# Redesigning a small helical binder against a terpenoid synthase

The target is a terpenoid synthase from leotiomyceta, a group of fungi. Enzymes of this family build terpenoids from isoprenoid precursors, and the sequence used here may be one domain of the full protein.

Target sequence: MTTVCKPDLSPLEIRASIGDFLERCGLFLQVCPKHTEFAAECIAESDARGYLIPQNGVFKNFIPAGVAMARNAYAHQPHEVQMFISLYTAFLVYLDDMFENDMDAVRQFNHKFISRKPQKLELLDHFAELLHEMPALFGSVVANIMTTSTLNLVTALSIEHEVGGVILEPSAHRFPTFSRVMSGASETYALFMFPSDEPLRHILQALPDCMTFINNGK

The site is mostly helical. Its greasy part includes the target's Met193, Phe213 and Ile214, with Ala206 and Cys210 close by. Next to it runs a loop of a different character, where Phe194 and Pro195 are followed by two acidic residues, Asp197 and Glu198. A binder here has to satisfy an oily surface and a charged edge at once.

The starting binder is a minibinder of 69 residues.

Starting binder sequence: FFFFFDLSDEEAVDFIEDFKELLPKIRGYLSIKSLKAILKAFKGMVSNEIVKEAFDEGLEILDEEEKEQ

The two are predicted to dock like this:
Amino acid sequence: MTTVCKPDLSPLEIRASIGDFLERCGLFLQVCPKHTEFAAECIAESDARGYLIPQNGVFKNFIPAGVAMARNAYAHQPHEVQMFISLYTAFLVYLDDMFENDMDAVRQFNHKFISRKPQKLELLDHFAELLHEMPALFGSVVANIMTTSTLNLVTALSIEHEVGGVILEPSAHRFPTFSRVMSGASETYALFMFPSDEPLRHILQALPDCMTFINNGK
Amino acid sequence: FFFFFDLSDEEAVDFIEDFKELLPKIRGYLSIKSLKAILKAFKGMVSNEIVKEAFDEGLEILDEEEKEQ
Repeated sequence: MTTVCKPDLSPLEIRASIGDFLERCGLFLQVCPKHTEFAAECIAESDARGYLIPQNGVFKNFIPAGVAMARNAYAHQPHEVQMFISLYTAFLVYLDDMFENDMDAVRQFNHKFISRKPQKLELLDHFAELLHEMPALFGSVVANIMTTSTLNLVTALSIEHEVGGVILEPSAHRFPTFSRVMSGASETYALFMFPSDEPLRHILQALPDCMTFINNGK
Repeated sequence: FFFFFDLSDEEAVDFIEDFKELLPKIRGYLSIKSLKAILKAFKGMVSNEIVKEAFDEGLEILDEEEKEQ
């Protein structure tokens, strides 16, 4: 049981949940053998996609987080969707790790993604390629929502960096909620939940209520 | 992403109560299969045992409703 310092209303305290995710996923993979076969598959797929070449070797450290998310929350989804969730989550954890290591690469991602320019880092080119797989898995409308959600998360990392270490203005009482909503990727993880046979119109109408529940931090 | 962490037992009760407010809003038009998928996903995102037990009870109820259909 981890006792994390309870935040007042700081956006940094919302972001602290990512660090807790990394620690728990690492422990889960190390002590939970029932994910061993899927973890091996994720490592093999990452290798086949070029994520594990020597200059990208750090990526392997994030695969356990992706495995845990896919298997713990999405085991009911088809294998190809679980693989996507695993790799996607590993990249989100990688992006959070970059917060302290290369924020310049994160700051440039969205512009280069939109303009189809090479990313500063090869792993981020792979991340861009992974995002382009969404339409085949989820259809164009859902993929658009997931892409927008992902780009907002990348932007939120830059915003967090700009305000990090600064005492927030007391009268800016709406900023913490704004930052939390933008940084959640919650549309994507909510949309991962639905089976493929639920009609799109129902998924879209349920999404706002699911998002309100997720975003209220509860 | 932001939901995957250890909840205290007090936070777990709040999480369950908030989820109970969500269900009536979506139950009227989502399939039982989708409702089960939502419970499974949220159960898997939280490590607290009170949440896991409550959601397992919810899944059992939905399993019984699905059989009756």

In its modelled complex, Phe15, Asp18, Phe19 and Leu22 on the binder's first helix lie against the target's Phe213. In the loop that follows, Tyr29 and Ser31 form hydrogen bonds with the target, and Leu30 sits among Phe194, Glu198, His202 and Ala206. The second helix brings Lys33 to Asp197, Ser34 to Glu198, and Ile38 and Phe42 to the greasy patch. A run of five phenylalanines forms the binder's front end.

All the structures and all the effects on binding described here were calculated; none was measured at the bench.

## F2A and F42Y

The first mutant carried two substitutions, one in the front loop and one on the second helix. Together they were predicted to leave binding about unchanged, and the parent sequence stayed as it was. Phe2 had touched the target's Gly184, Ser186 and Ile214, while Ala2 kept only a slight contact with Ile214. Tyr42 held on to Phe42's neighbors, Met193, Phe213 and Ile214, and its side chain added a hydrogen bond to the backbone of Cys210. A small loss and a small gain may have cancelled, but the pair alone cannot show that.

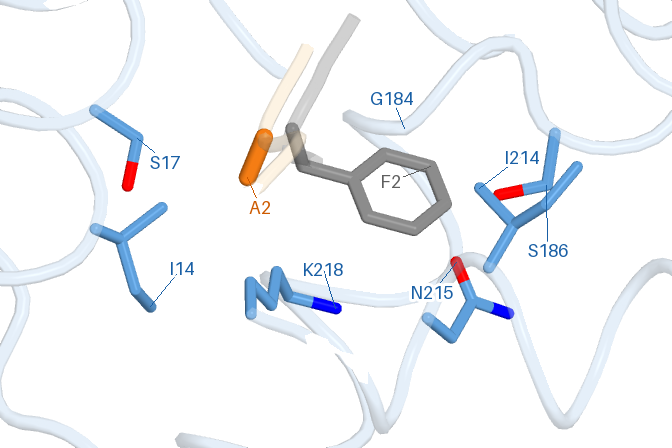
Close-up of F2A, with the old side chain in gray, the new one in orange, and the target's Ile14, Ser17, Gly184, Ser186, Ile214, Asn215 and Lys218 in blue. Each close-up shows one of several predicted models, with close polar atoms joined by dashes; the description keeps to bonds found in a majority of the models.

## S34R

This substitution, near the start of the second helix, was predicted to destabilize the complex by a large margin, so it was not kept. In the parent sequence, Ser34 rested against the target's Pro195 and Glu198 and hydrogen-bonded to Glu198. With arginine there, the model gave no trustworthy placement of the binder, so no new contacts can be described. Arginine's positive charge should suit Glu198, so charge alone does not account for the result; the likelier problem is its much greater size.

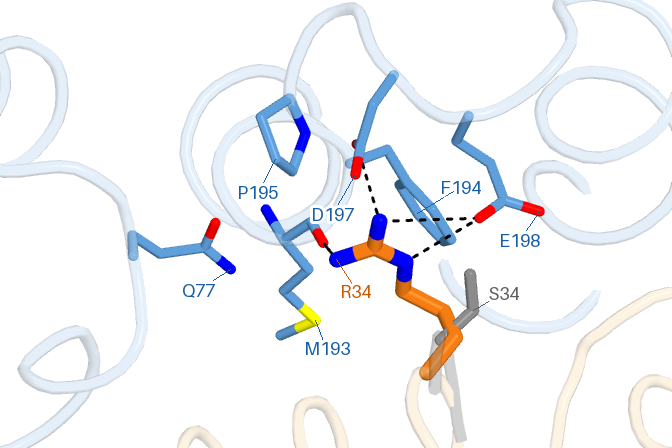
Close-up of S34R, with the old side chain in gray, the new one in orange, and the target's Gln77, Met193, Phe194, Pro195, Asp197 and Glu198 in blue.

## L30N

Here the loop between the helices exchanged a greasy side chain for a polar one. The substitution was computed to be unfavorable, and the parent sequence was retained. Leu30 had been in contact with the target's Phe194, Glu198, His202 and Ala206; Asn30 kept only Glu198. Tyr29 next door also lost its side-chain hydrogen bond to the backbone of Ala206. The probable reason is that a polar amide is a poor replacement for leucine beside Phe194 and Ala206.

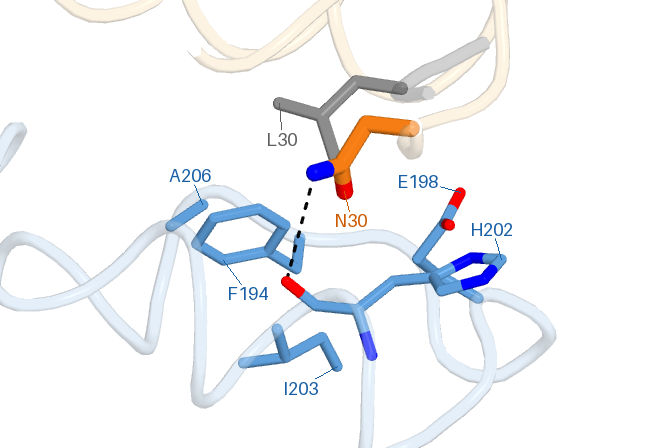
Close-up of L30N, with the old side chain in gray, the new one in orange, and the target's Phe194, Glu198, His202, Ile203 and Ala206 in blue.

## D6F

Asp6 lies at the end of the phenylalanine run, just before the first helix. Replacing it with phenylalanine was predicted to make little difference to binding, and the mutant was not carried forward. Asp6 had only grazed the target's Met1 and Arg24, and Phe6 made an equally light contact with Phe21. A side chain that does so little at the interface probably has little to lose, even when its charge is replaced by an aromatic ring.

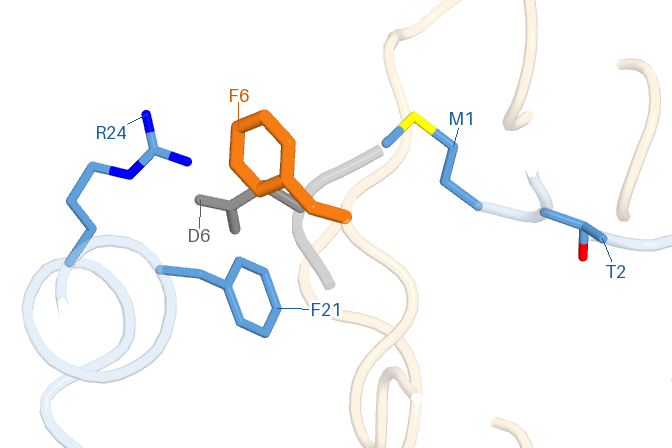
Close-up of D6F, with the old side chain in gray, the new one in orange, and the target's Met1, Thr2, Phe21 and Arg24 in blue.

## F42Y

This mutant tested the tyrosine by itself. It was computed to be neutral, and the parent sequence did not change. Tyr42 again touched Met193, Phe213 and Ile214 and again hydrogen-bonded through its side chain to the backbone of Cys210. Elsewhere, the binder's Lys25 lost its contact with the target's Asp209. Tyrosine keeps the aromatic ring, which probably explains why it was tolerated, but the extra hydrogen bond brought no predicted gain.

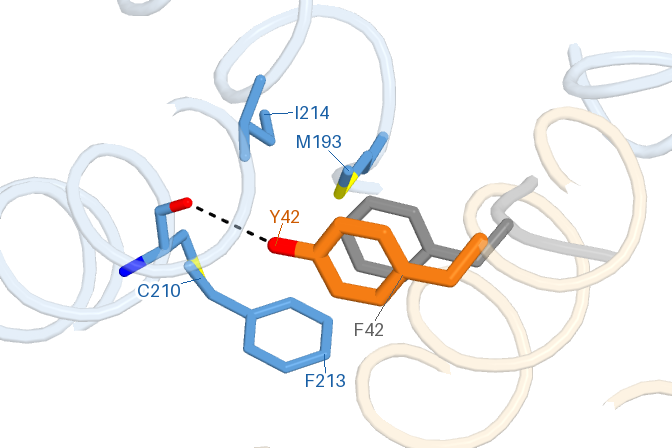
Close-up of F42Y, with the old side chain in gray, the new one in orange, and the target's Met193, Cys210, Phe213 and Ile214 in blue.

## D18E and A37G

Two substitutions came together again, one on each helix. The pair was predicted to bind about as well as the parent sequence, which therefore stood. Glu18 stayed against Phe213, as Asp18 had, and it kept the same negative charge. Gly37 made only faint contact with His76 and Met193, where Ala37 had rested on His76. The model also lost the salt bridge between the binder's Lys33 and the target's Asp197, with no clear predicted penalty. The contacts do not explain why that loss appeared to cost so little.

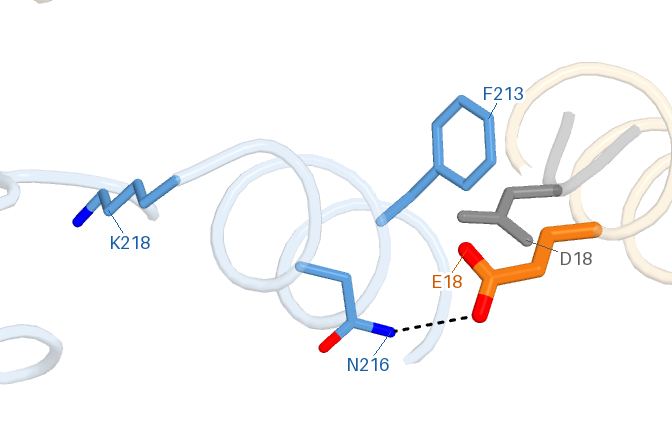
Close-up of D18E, with the old side chain in gray, the new one in orange, and the target's Phe213, Asn216 and Lys218 in blue.

## F2S

Position 2 came up again, this time alone and with serine. The substitution was predicted to improve binding, and the mutant became the new parent sequence. Ser2 had no lasting contact with the target, so Phe2's contacts with Gly184, Ser186 and Ile214 were gone. The binder settled into a somewhat different pose, in which Phe4 reached the target's Met69. Phe2's bulk was apparently dispensable, though the contacts do not fully explain why losing it should help.

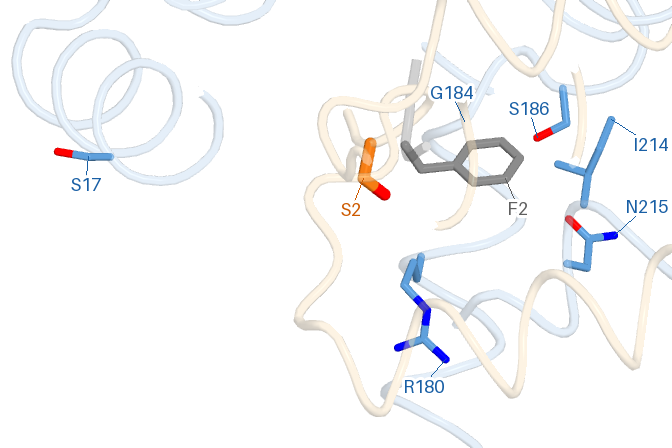
Close-up of F2S, with the old side chain in gray, the new one in orange, and the target's Ser17, Arg180, Gly184, Ser186, Ile214 and Asn215 in blue.

## A41T and V51A

The next mutant paired a substitution on the second helix with one on the third. Together they were predicted to stabilize the complex further, and both were carried forward. Ala41 had touched the target's Ala73 and Met193. Thr41 kept Met193, reached Tyr74, and hydrogen-bonded through its side chain to the backbone of Ala73. Position 51 had no steady contact with the target before or after. Threonine's added polar group offers a plausible reason for the gain, but the two substitutions were never separated, so V51A may have contributed too.

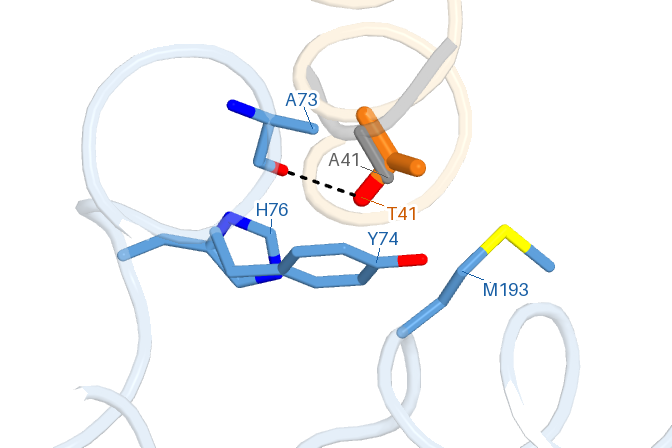
Close-up of A41T, with the old side chain in gray, the new one in orange, and the target's Ala73, Tyr74, His76 and Met193 in blue.

## M45V

One turn further along the second helix, methionine gave way to the shorter valine. This was computed to be favorable, and M45V joined the parent sequence. Met45 had rested on the target's Ala73 and Tyr74, whereas Val45 only skimmed Met69 and Ala73. In the front loop, Phe3 gained Ile214 while Phe5 lost Gly217. Methionine's extra length was evidently not needed in the model, but the contacts do not show where the improvement came from.

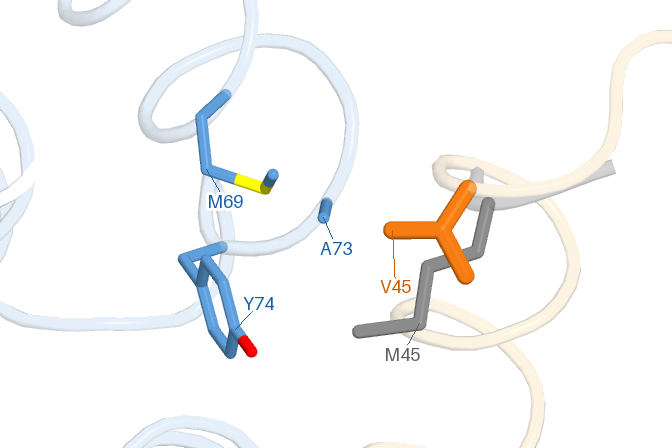
Close-up of M45V, with the old side chain in gray, the new one in orange, and the target's Met69, Ala73 and Tyr74 in blue.

## D6N and F15V

This mutant changed Asp6 in the loop and Phe15 on the first helix. The pair was predicted to impair binding and was dropped. Asn6 gained hydrogen bonds to the target's Asp20 and Arg24, where Asp6 had made no steady contact. Val15 still touched Phe213, as Phe15 had. The pose moved, however, and Phe3 lost Met69, Tyr189 and Ile214. Losing an aromatic ring beside Phe213 may have hurt, but neither substitution was tried alone, so the blame cannot be assigned.

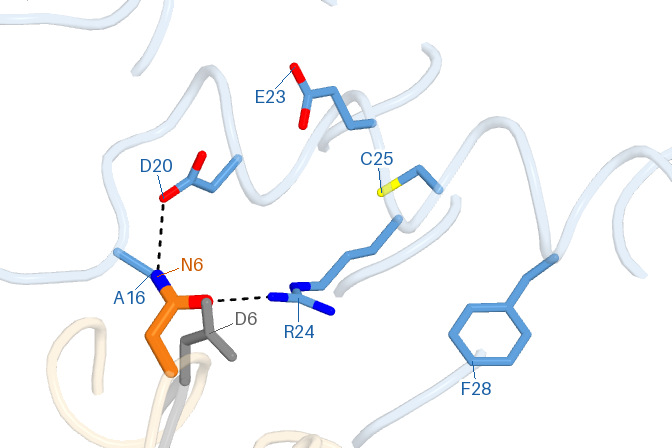
Close-up of D6N, with the old side chain in gray, the new one in orange, and the target's Ala16, Asp20, Glu23, Arg24, Cys25 and Phe28 in blue.

## D6E

Glutamate at position 6 was predicted to have next to no effect on binding, and the parent sequence was kept. Neither Asp6 nor Glu6 held a steady contact with the target, and the only change nearby was that Phe5 touched Gly217. The substitution preserves the negative charge at a place that hardly meets the target, so a flat result is unsurprising.

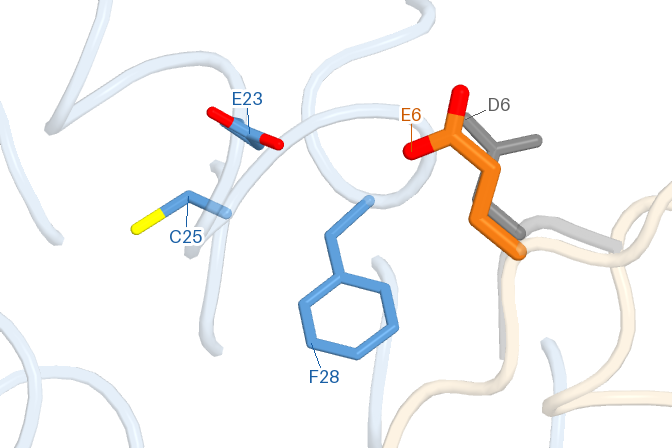
Close-up of D6E, with the old side chain in gray, the new one in orange, and the target's Glu23, Cys25 and Phe28 in blue.

## F1S

At the very front of the binder, serine replaced phenylalanine. The mutant was computed to be on a par with the parent sequence and was not adopted. By this stage Phe1 lay against the target's Leu92 and Tyr189. Ser1 touched Phe21 instead, and its side chain hydrogen-bonded to the backbone of Ser183, while Phe3 lost Met69. The new polar contact may have offset the greasy ones that were lost.

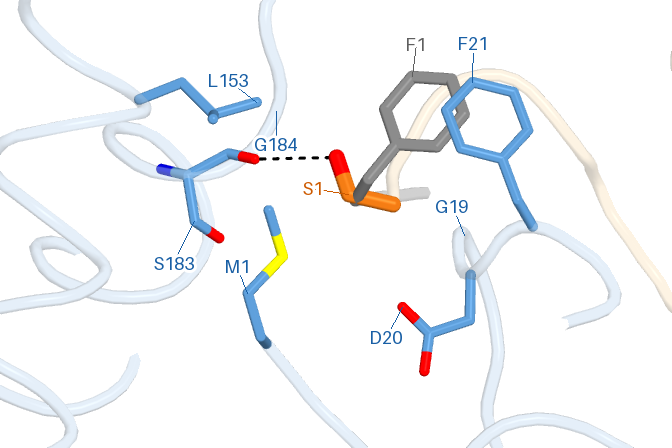
Close-up of F1S, with the old side chain in gray, the new one in orange, and the target's Met1, Gly19, Asp20, Phe21, Leu153, Ser183 and Gly184 in blue.

## F1T

Threonine at the same position was likewise predicted to leave binding about level, and the parent sequence stood. Thr1 made only light contact with Ser17, Arg180, Ser183 and Gly184, and Phe3 again lost Met69. Unlike Ser1, it formed no hydrogen bond, yet the prediction barely moved. Phe1's contacts therefore seem to add little, whatever replaces them.

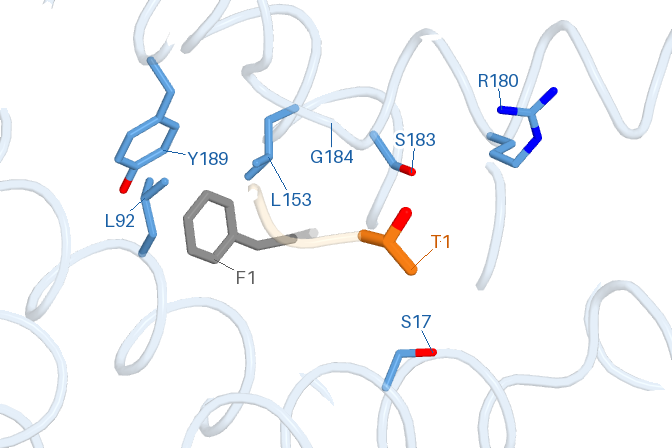
Close-up of F1T, with the old side chain in gray, the new one in orange, and the target's Ser17, Leu92, Leu153, Arg180, Ser183, Gly184 and Tyr189 in blue.

## F19I

Phe19 sits in the middle of the first helix, against the target's Phe213. Isoleucine in its place was predicted to destabilize the complex severely, so the parent sequence was retained. Ile19 still touched Phe213, but the pose shifted: Leu22 lost Cys210, Lys25 lost Asp209 and Ala37 lost Pro195. Isoleucine is greasy but has no ring, which suggests that an aromatic side chain matters opposite Phe213.

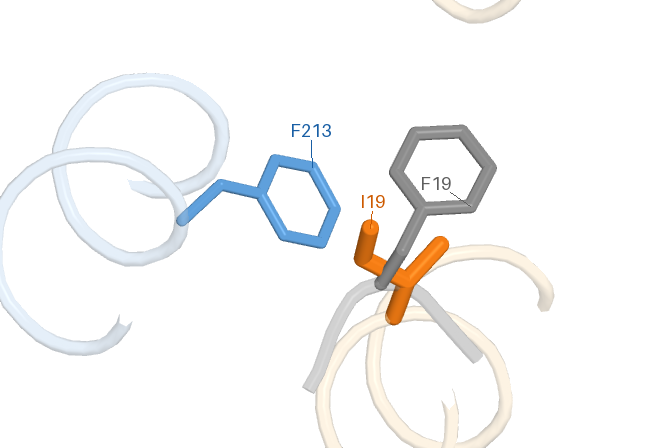
Close-up of F19I, with the old side chain in gray, the new one in orange, and the target's Phe213 in blue.

## F19Y

Tyrosine at position 19 keeps the ring and adds a hydroxyl. It too was predicted to impair binding, though less drastically than isoleucine, and it was not carried forward. Tyr19 remained on Phe213 and Phe5 picked up Ile214 and Gly217, but Leu22 again lost Cys210. The added polar group is probably unwelcome in such a greasy spot.

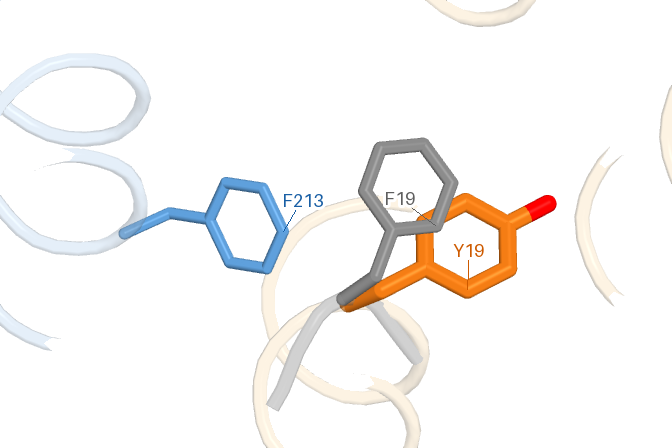
Close-up of F19Y, with the old side chain in gray, the new one in orange, and the target's Phe213 in blue.

## The final design

The best design carries F2S, A41T, M45V and V51A, and it is predicted to bind far better than the starting binder.

Final binder sequence: FSFFFDLSDEEAVDFIEDFKELLPKIRGYLSIKSLKAILKTFKGVVSNEIAKEAFDEGLEILDEEEKEQ

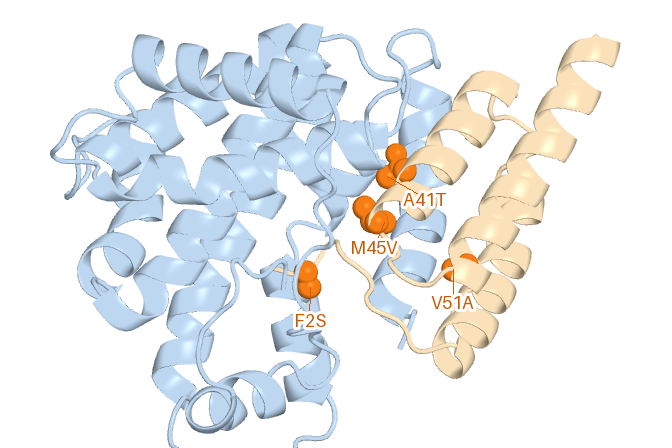
The whole final complex, with the target in pale blue, the binder in pale orange, and the side chains that differ from the start shown as orange spheres.

## What this target wants from a binder

The predictions favor a greasy core with a polar rim. At the core, position 19 calls most clearly for phenylalanine against the target's Phe213: losing the ring was predicted to be very costly, and adding a hydroxyl was costly too. Position 42 is more forgiving and accepts phenylalanine or tyrosine. Position 30 favors leucine beside Phe194 and Ala206, and polar asparagine is best avoided there. Position 15 may also want its phenylalanine, but that rests on a paired mutant.

At the rim, position 34 favors a small polar residue such as serine next to Glu198, and a bulky arginine should be avoided even though its charge looks suitable. Threonine at position 41 is promising near Ala73, with the caveat that it arrived together with V51A. Valine is preferred to methionine at position 45.

The front end needs less grease than it began with. Serine was favored over phenylalanine at position 2, while positions 1 and 6 showed little sensitivity when changed alone. Tyr29, Ser31, Ile38 and Lys33 also meet the target in the final model, but none of them was substituted, so their importance is still an open question.